Antibody Fv variants against a DUF211 domain-containing protein

The target was a DUF211 domain-containing protein, or possibly one domain of it. Its binding site combined one face of a helix with neighbouring strands and loops.

Target sequence: MVNQLIHIKRMVIDALKPRETTILDLSKALCLIKGVDEVETTVTEVDVKTETIKLIIKGRDINYEDIVKIMQENSAVIRSVDEINVSKASEETDSLE

Starting Fv: VH: QVQLQESGPGLVKPSETLSLTCTVSGFSVSDYNLHWVRQAPGKGLEWLGVILAGGGTLYNTPFTSRLTISVDTSKNQFSLKLSSVTAADTAVYYCARLDVFPTTHWGQGTLVTVSS VL: EIVLTQSPDFQSVTPKEKVTITCRASQSVFSYLHWYQQKPDQSPKLLIKHATTLESGIPSRFSGSGSGTDFTLTINSLEAEDAATYYCQQSPVVPYTFGQGTKLEIK

Co-folded model of the target and the binder:
Amino acid sequence: MVNQLIHIKRMVIDALKPRETTILDLSKALCLIKGVDEVETTVTEVDVKTETIKLIIKGRDINYEDIVKIMQENSAVIRSVDEINVSKASEETDSLE
Amino acid sequence: QVQLQESGPGLVKPSETLSLTCTVSGFSVSDYNLHWVRQAPGKGLEWLGVILAGGGTLYNTPFTSRLTISVDTSKNQFSLKLSSVTAADTAVYYCARLDVFPTTHWGQGTLVTVSS
Amino acid sequence: EIVLTQSPDFQSVTPKEKVTITCRASQSVFSYLHWYQQKPDQSPKLLIKHATTLESGIPSRFSGSGSGTDFTLTINSLEAEDAATYYCQQSPVVPYTFGQGTKLEIK
């Protein structure tokens, strides 16, 4: 029996970034965060100096503080956290870390 | 050493434009998100807006029609303009970096009084 | 907009006593709630970030707790120099918002 932990598995974030920060560079930086497995980034609006983006971040155990740090390092701001998915640690896994 | 310092007129007449400049040292204004916050005498803190590194602005909803934040990279400064002021705009105005990691940096604040 | 409501608005406190200040958010801010101290004629000073992380140089008598919507700042064994106004603040969701403040005075 494993201890029951609540993990963030998925987040959807609406954000604003400078145009010069590419979605490729931002997505790579977010995906390198421990506990993040996949980042999907969509540009939803383009303005003269900024882009509005939708981030879908998936992983095993997503740490919001780490996401915020990466966003700040890339001069992006969060407009809203639109969706969050959490789950208990797997009860079926026999593999231990 | 990171420092931010507000400057500008301490007295502004009603209906005119309040204009402040924040001079920074220890970092480039083009590398960080930069914020303005104000505090009316005896009242709490109110976030006004942010200019992103590389440009682009977001303003708090009550200020969207009156507030302009801009940057001057050659002088390493950023500025606030608030048009059509009334007595309600009397406050101490702070410029700041509000990214808590690793820490926040605040200017010392400057009082602006709106009075005839 | 995320509204932060502090309690109490004001508290008169004897030195050495434990002080508790609460902050309640209108929606979850996860752990991204910060506490500031402000003394008269000074800019705000960051005390605690991310609900529980004590800022460098801040005395260990200050601590923070909570997550989601309910947060607490605790001053364990109040000192005279702790007389100030305390604000909670949320980021990084724009607009950044502050609680209305809690003023502590020494009896």
């Amino acid at each position: 029996m494993v201890n029951q932990l609540i993990h963030i598995k998925r987040m959807v974030i609406d954000a604003l970034k400078p145009r010069e920060t590419t979605i490729l560079d931002l997505s790579k930086a977010l995906c390198l965060i421990k506990g993040v497995d996949e980042v999907e980034t969509t540009v939803t609006e383009v303005d003269v100096k900024t882009e509005t983006i939708k981030l879908i971040i998936k992983g095993r155990d997503i740490n919001y503080e780490d996401i915020v740090k990466i966003m700040q390092e890339n001069s992006a701001v969060i407009r809203s956290v639109d969706e969050i998915n959490v789950s208990k640690a797997s009860e079926e896994t026999d593999s231990l870390e | 050493q990171v420092q931010l310092q507000e400057s500008g007129p301490g007295l502004v007449k009603p209906s005119e434009t309040l204009s402040l400049t924040c001079t920074v040292s220890g970092f480039s204004v083009s590398d960080y998100n930069l914020h303005w916050v104000r505090q009316a005498p005896g009242k709490g803190l109110e976030w006004l807006g942010v200019i992103l590194a590389g440009g682009g602005t977001l303003y708090n909803t009550p200020f969207t029609s009156r507030l302009t934040i801009s940057v001057d990279t050659s002088k390493n400064q950023f500025s606030l303009k608030l048009s059509s002021v009334t007595a309600a705009d009397t406050a101490v105005y702070y410029c700041a970096r509000l990214d808590v990691f690793p820490t926040t940096h605040w200017g010392q604040g400057t009082l602006v009084t709106v009075s005839s | 907009e995320i509204v932060l409501t502090q309690s109490p608005d004001f508290q008169s406190v004897t030195p050495k006593e434990k002080v508790t200040i609460t902050c309640r958010a209108s929606q979850s801010v996860f752990s991204y709630l910060h506490w500031y101290q402000q003394k008269p004629d000074q800019s705000p000073k960051l005390l605690i970030k991310h609900a529980t992380t004590l800022e460098s140089g801040i005395p260990s008598r200050f601590s923070g707790s909570g997550s989601g919507t309910d947060f607490t700042l605790t001053i364990n064994s109040l000192e005279a120099e702790d007389a100030a106004t305390y604000y909670c603040q949320q980021s990084p969701v724009v607009p950044y918002t502050f609680g209305q403040g809690t003023k502590l005075e020494i009896k």

All structures and changes in binding were predicted by computation, and none was confirmed by measurement. Binder residues carry H: or L: for the heavy or light chain, and target residues have no prefix. Numbering runs sequentially along each chain and follows no antibody scheme.

In the starting model, CDR-H2 lay against Leu16, Pro18 and Val77, while CDR-H3 met the helix at Lys69 and Gln72. The light chain covered Tyr64, Glu65 and Val68 on that helix and reached strand residues from Ile78 to Ile84. Each round made one mutation in the baseline, the best design up to that point, and was judged against it.

Round 1 changed H:Leu58 to Asp in CDR-H2. All told, the variant was predicted to bind more strongly. The leucine had rested against Leu16; the aspartate kept that contact and added a salt bridge to Arg79. The charge pairing probably explained the gain, and the mutation was carried forward.

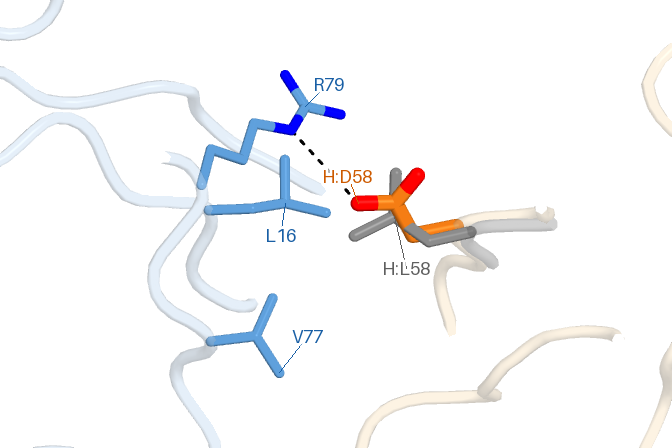
H:Leu58 to Asp, with the old side chain in gray, the new one in orange, and target residues Leu16, Val77 and Arg79 in blue. Each close-up shows one of several predicted models, with close polar atoms joined by dashes; a bond that most other predictions lack is treated as absent in the text.

After H:Asn33 to His in round 2, the modelled Fv held the target far more loosely than the baseline did. This CDR-H1 asparagine had lain against Ser75 and hydrogen-bonded to its backbone. The histidine variant could not be placed reliably, so a poor fit of the larger ring was only an inference. Asparagine stayed.

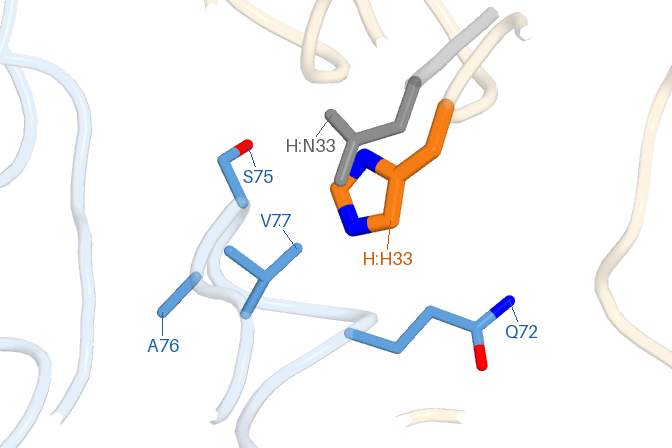
H:Asn33 to His, beside Gln72, Ser75, Ala76 and Val77.

Round 3 tested H:Gly56 to Arg in CDR-H2, and predicted binding was far weaker than the baseline's. The glycine had only grazed Lys49 and Thr50, and arginine gave no dependable pose. A long, positive side chain may have lacked room beside the lysine. Glycine was retained.

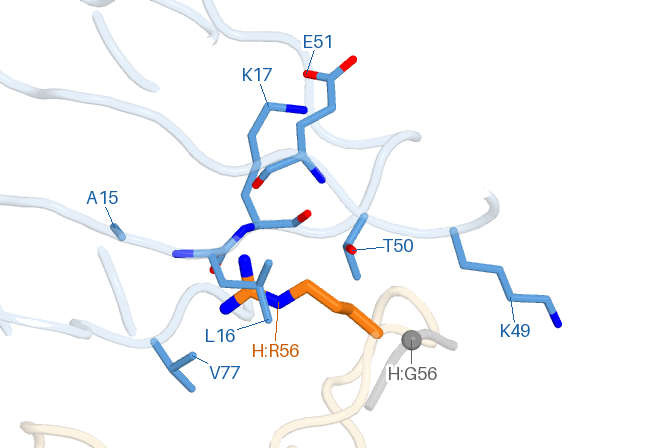
H:Gly56 to Arg, laid onto the earlier pose, near Leu16, Lys17, Lys49 and Thr50.

In round 4, H:Val100 to Thr behaved as a much improved binder in the prediction. The CDR-H3 valine had made no consistent target contact, whereas threonine formed a backbone hydrogen bond to Gln72. Packing of H:Phe101 on Lys69 and L:Pro92 on Ile78 was also regained. Threonine resembles valine in shape, so its polarity may have helped the loop settle against the helix. It joined the baseline.

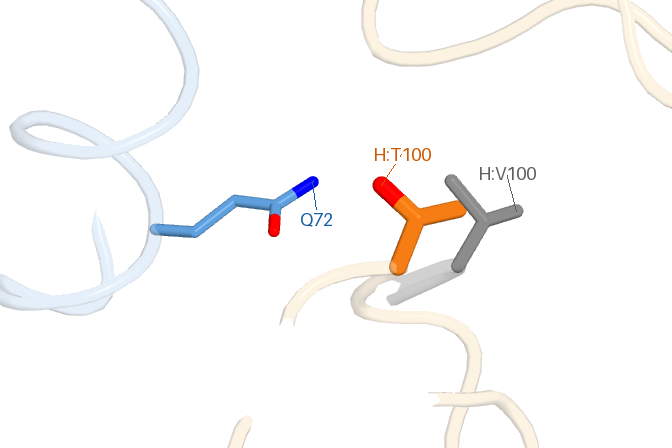
H:Val100 to Thr, shown with Gln72.

Round 5 took H:Thr100 to Leu, and the variant was predicted to bind far more weakly. Leucine only brushed Gln72, the backbone hydrogen bonds to it from this position and H:Phe101 disappeared, and L:Val93 left Ile78. A larger, nonpolar side chain seemed to unseat the loop, so threonine remained.

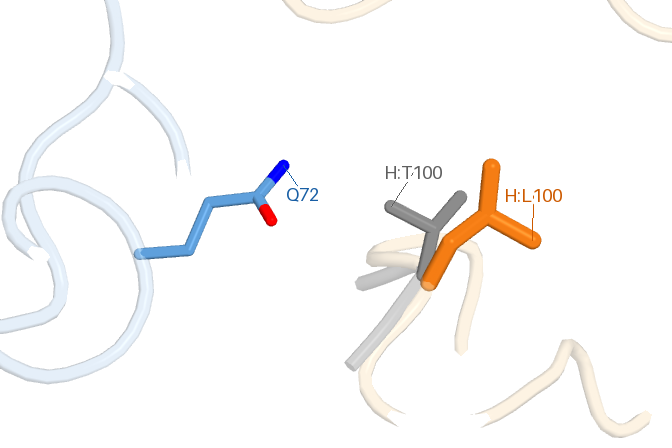
H:Thr100 to Leu, next to Gln72.

After H:Asp99 to Ser in round 6, the computed hold on the target was much looser. The aspartate, also in CDR-H3, had packed against Gln72, and with serine no trustworthy binding mode emerged. Its carboxylate may have helped organize the loop, although the contacts did not establish that. Aspartate was kept.

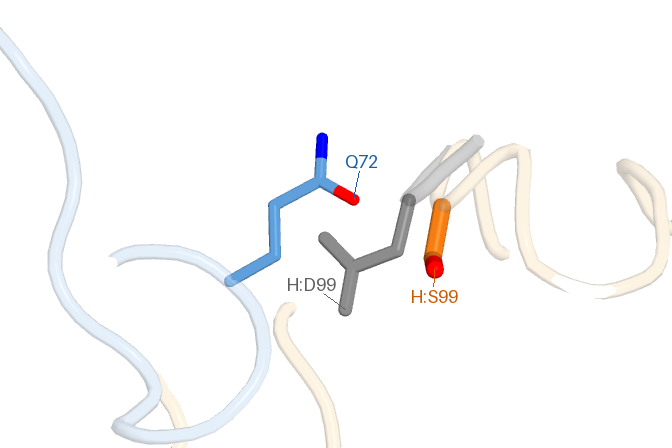
H:Asp99 to Ser, superposed on the earlier pose, with Gln72.

For H:Leu52 to Thr in round 7, predicted binding fell far below the baseline's. This CDR-H2 leucine had nestled among Leu16, Lys17, Pro18 and Val77, while threonine merely skimmed Leu16, Thr50, Ser75 and Val77. H:Asn33 lost its hydrogen bond to Ser75, and H:Thr100 and H:Phe101 lost their backbone bonds to Gln72. Threonine was probably too short and polar for this largely hydrophobic patch, and it was dropped.

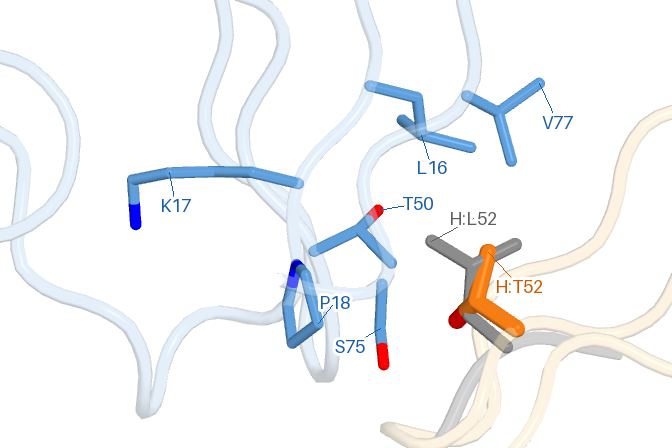
H:Leu52 to Thr, among Leu16, Lys17, Pro18 and Val77.

In round 8, H:Asp99 to Gln was modelled as a severely compromised binder. Glutamine still lay against Gln72, as aspartate had, but the backbone hydrogen bonds from H:Thr100 and H:Phe101 to that residue were gone. Taken with the serine result, this suggested that aspartate's length or charge supported the loop's shape. The baseline stood.

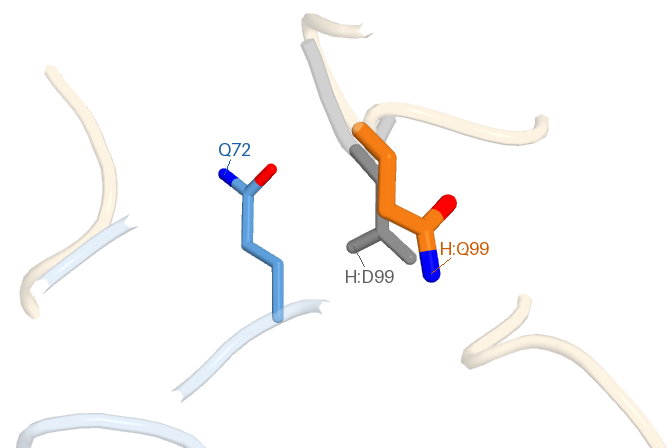
H:Asp99 to Gln, alongside Gln72.

Round 9 changed H:Leu52 to His, and overall the variant was expected to bind far more weakly. No reliable pose was found to compare with leucine's packing around Leu16 and Pro18. A flat, polar ring plausibly suited that patch poorly, and leucine stayed.

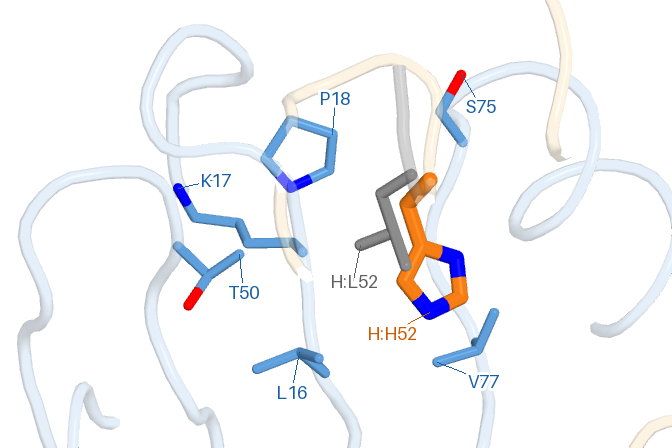
H:Leu52 to His, overlaid on the earlier pose, with Leu16, Lys17, Pro18 and Val77.

After H:Leu52 to Phe in round 10, the Fv was predicted to grip the target much more loosely. Its placement was again uncertain. Since phenylalanine is hydrophobic too, the patch seemed to need leucine's size and branched shape as well as its nonpolar character. The mutation was discarded.

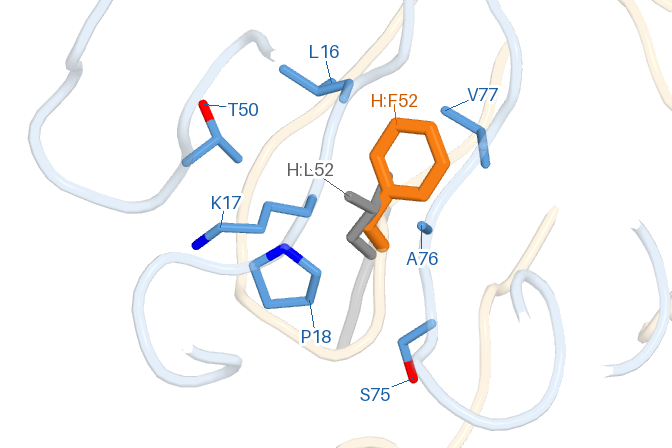
H:Leu52 to Phe, set onto the earlier pose, near Leu16, Pro18, Ser75 and Val77.

Round 11 examined H:Gly56 to Gln, whose computed binding was far weaker than the baseline's. Glycine's glancing approach to Lys49 and Thr50 gave way to an ill-defined complex. As neutral glutamine and charged arginine both fared badly, limited space or a backbone conformation suited to glycine seemed likelier than charge alone. Glycine remained.

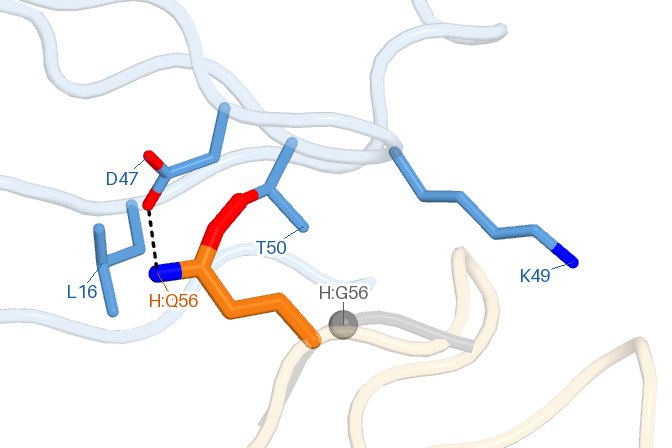
H:Gly56 to Gln, with Leu16, Asp47, Lys49 and Thr50.

In round 12, L:Tyr32 to Val came out of the prediction as an improved binder. The CDR-L1 tyrosine had contacted Tyr64, Glu65 and Val68 and hydrogen-bonded to the Glu65 backbone; valine kept only the packing on Tyr64 and Val68. Meanwhile L:His50 met Glu65 and L:Pro92 gained a backbone-to-backbone hydrogen bond with Ile78, though H:Leu52 lost Val77. The smaller residue perhaps let the light chain sit better, and it was adopted.

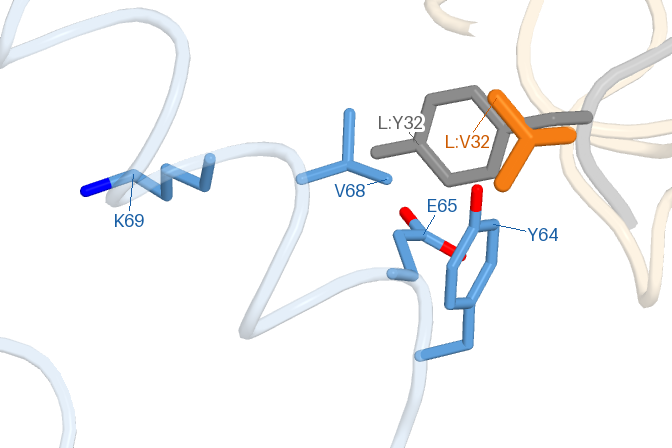
L:Tyr32 to Val, facing Tyr64, Glu65, Val68 and Lys69.

Round 13 took L:Val32 to Trp. All told, the variant was computed to bind far more weakly. Tryptophan added Glu65 and Gln72 to valine's contacts, L:Ser31 gained hydrogen bonds to Glu65, and H:Leu52 recovered Val77. However, H:Thr100 and H:Phe101 lost hydrogen bonds to Gln72, and L:Phe30 parted from Val81. The bulky ring apparently displaced interactions worth more than those it brought, so valine stayed.

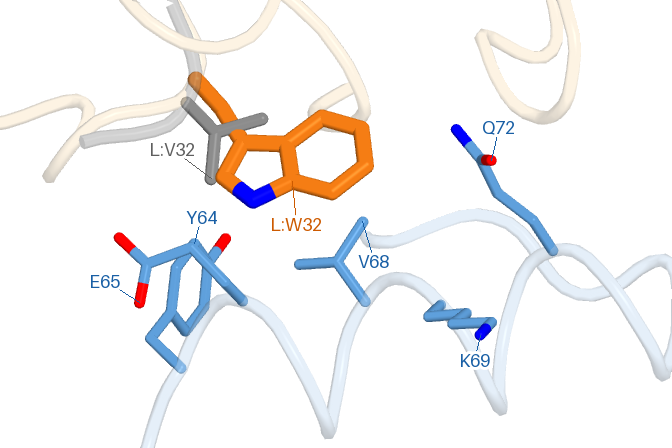
L:Val32 to Trp, beside Tyr64, Glu65, Val68 and Gln72.

After L:Phe30 to Arg in round 14, the predicted hold was far looser than the baseline's. This CDR-L1 phenylalanine had covered Ile8, Met11, Tyr64, Val81 and Ile84. Arginine no longer reached Ile8 or Met11, and H:Asp58 lost contact with Leu16. Poorer coverage and a charge among hydrophobic residues were the likely costs. Phenylalanine was retained.

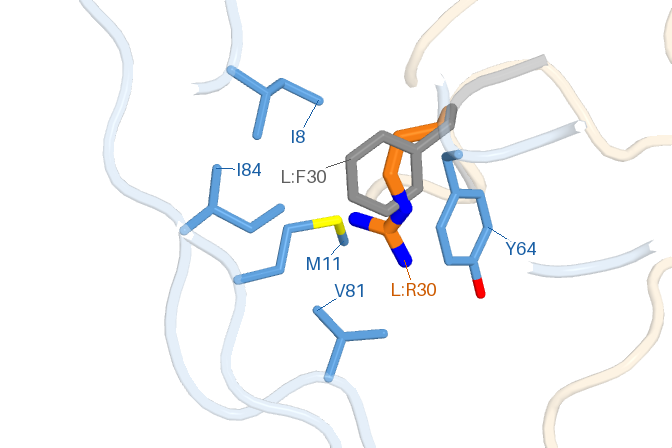
L:Phe30 to Arg, among Ile8, Met11, Tyr64, Val81 and Ile84.

For H:Phe101 to Tyr in round 15, modelled binding was on par with the baseline's. The CDR-H3 phenylalanine had touched Glu65 and Lys69 and made a backbone hydrogen bond to Gln72, whereas tyrosine kept only the Lys69 packing. The contacts did not explain why those losses were tolerated. The baseline was unchanged.

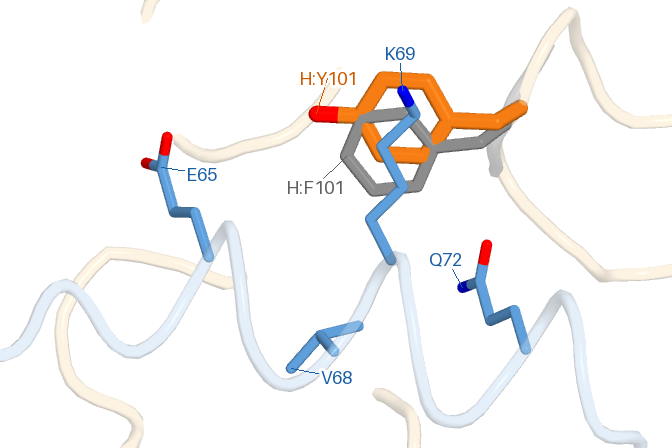
H:Phe101 to Tyr, with Glu65, Val68, Lys69 and Gln72.

In round 16, L:Pro92 to Ala behaved as an improved binder in the model. The CDR-L3 proline had packed against Val68 and Ile78 and shared a backbone hydrogen bond with the latter. Alanine instead made a backbone hydrogen bond to Tyr64, while L:Val93 gained packing on Arg79 and Ser80 and H:Leu52 regained Val77. Removing proline's constraint may have let the loop lie better along the strand. Alanine was carried forward.

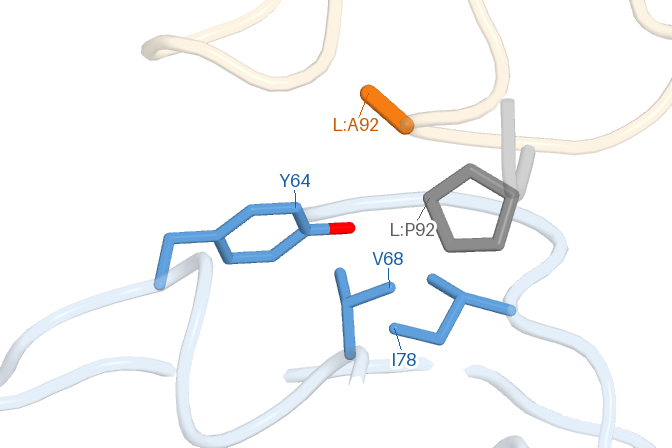
L:Pro92 to Ala, near Tyr64, Val68 and Ile78.

Round 17 changed H:Thr100 to Asp, and the variant was predicted to bind about as strongly as the baseline. Aspartate kept the backbone hydrogen bond to Gln72 but lacked the side-chain bond that threonine made by this stage. Set against valine and leucine, this suggested that a small polar residue preserving the backbone interaction was enough. Threonine stayed.

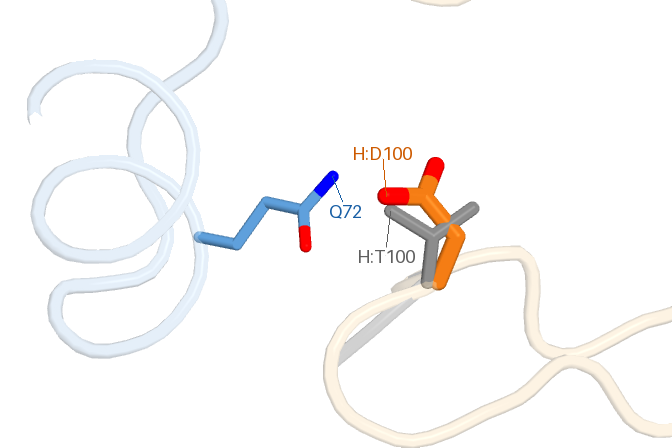
H:Thr100 to Asp, shown beside Gln72.

The best design overall came from round 16 and combined H:Leu58 to Asp, H:Val100 to Thr, L:Tyr32 to Val and L:Pro92 to Ala. It was predicted to bind far more strongly than the starting Fv, with a confidently modelled interface.

Final Fv: VH: QVQLQESGPGLVKPSETLSLTCTVSGFSVSDYNLHWVRQAPGKGLEWLGVILAGGGTDYNTPFTSRLTISVDTSKNQFSLKLSSVTAADTAVYYCARLDTFPTTHWGQGTLVTVSS VL: EIVLTQSPDFQSVTPKEKVTITCRASQSVFSVLHWYQQKPDQSPKLLIKHATTLESGIPSRFSGSGSGTDFTLTINSLEAEDAATYYCQQSAVVPYTFGQGTKLEIK

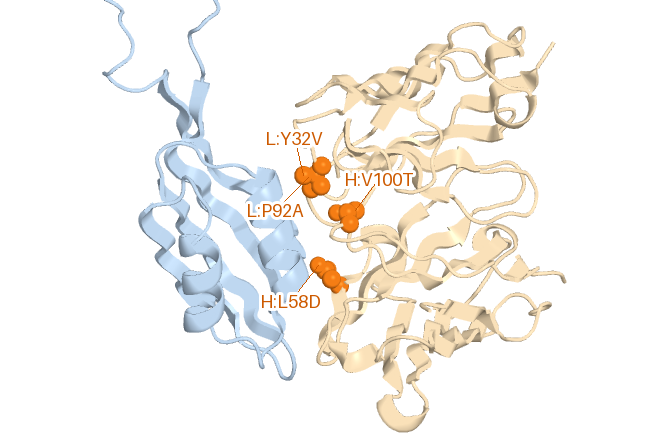
The whole final complex, with the target in pale blue, the binder in pale orange, and side chains that differ from the start as orange spheres.

The predictions favored well-fitted nonpolar side chains on the target's hydrophobic patches: H:Leu52 against Leu16, Pro18 and Val77, and L:Phe30 against Ile8, Met11, Tyr64, Val81 and Ile84. The preferred polar partners were H:Asp58 for Arg79, H:Asn33 for Ser75, and H:Asp99 followed by threonine or aspartate for Gln72. Either phenylalanine or tyrosine served at H:101, against Lys69. In the light chain, the models preferred compact L:Val32 on the helix and L:Ala92 in CDR-L3, with L:Val93 and L:Val94 lying along the strand around Ile78.

They disfavored long side chains at H:56, histidine at H:33, a ring or a short polar residue at H:52, serine or glutamine at H:99, aliphatic residues at H:100, arginine at L:30 and tryptophan at L:32. More broadly, they favored side chains that let neighbouring loop residues keep their hydrogen bonds, especially to Gln72, over side chains that simply touched more of the target.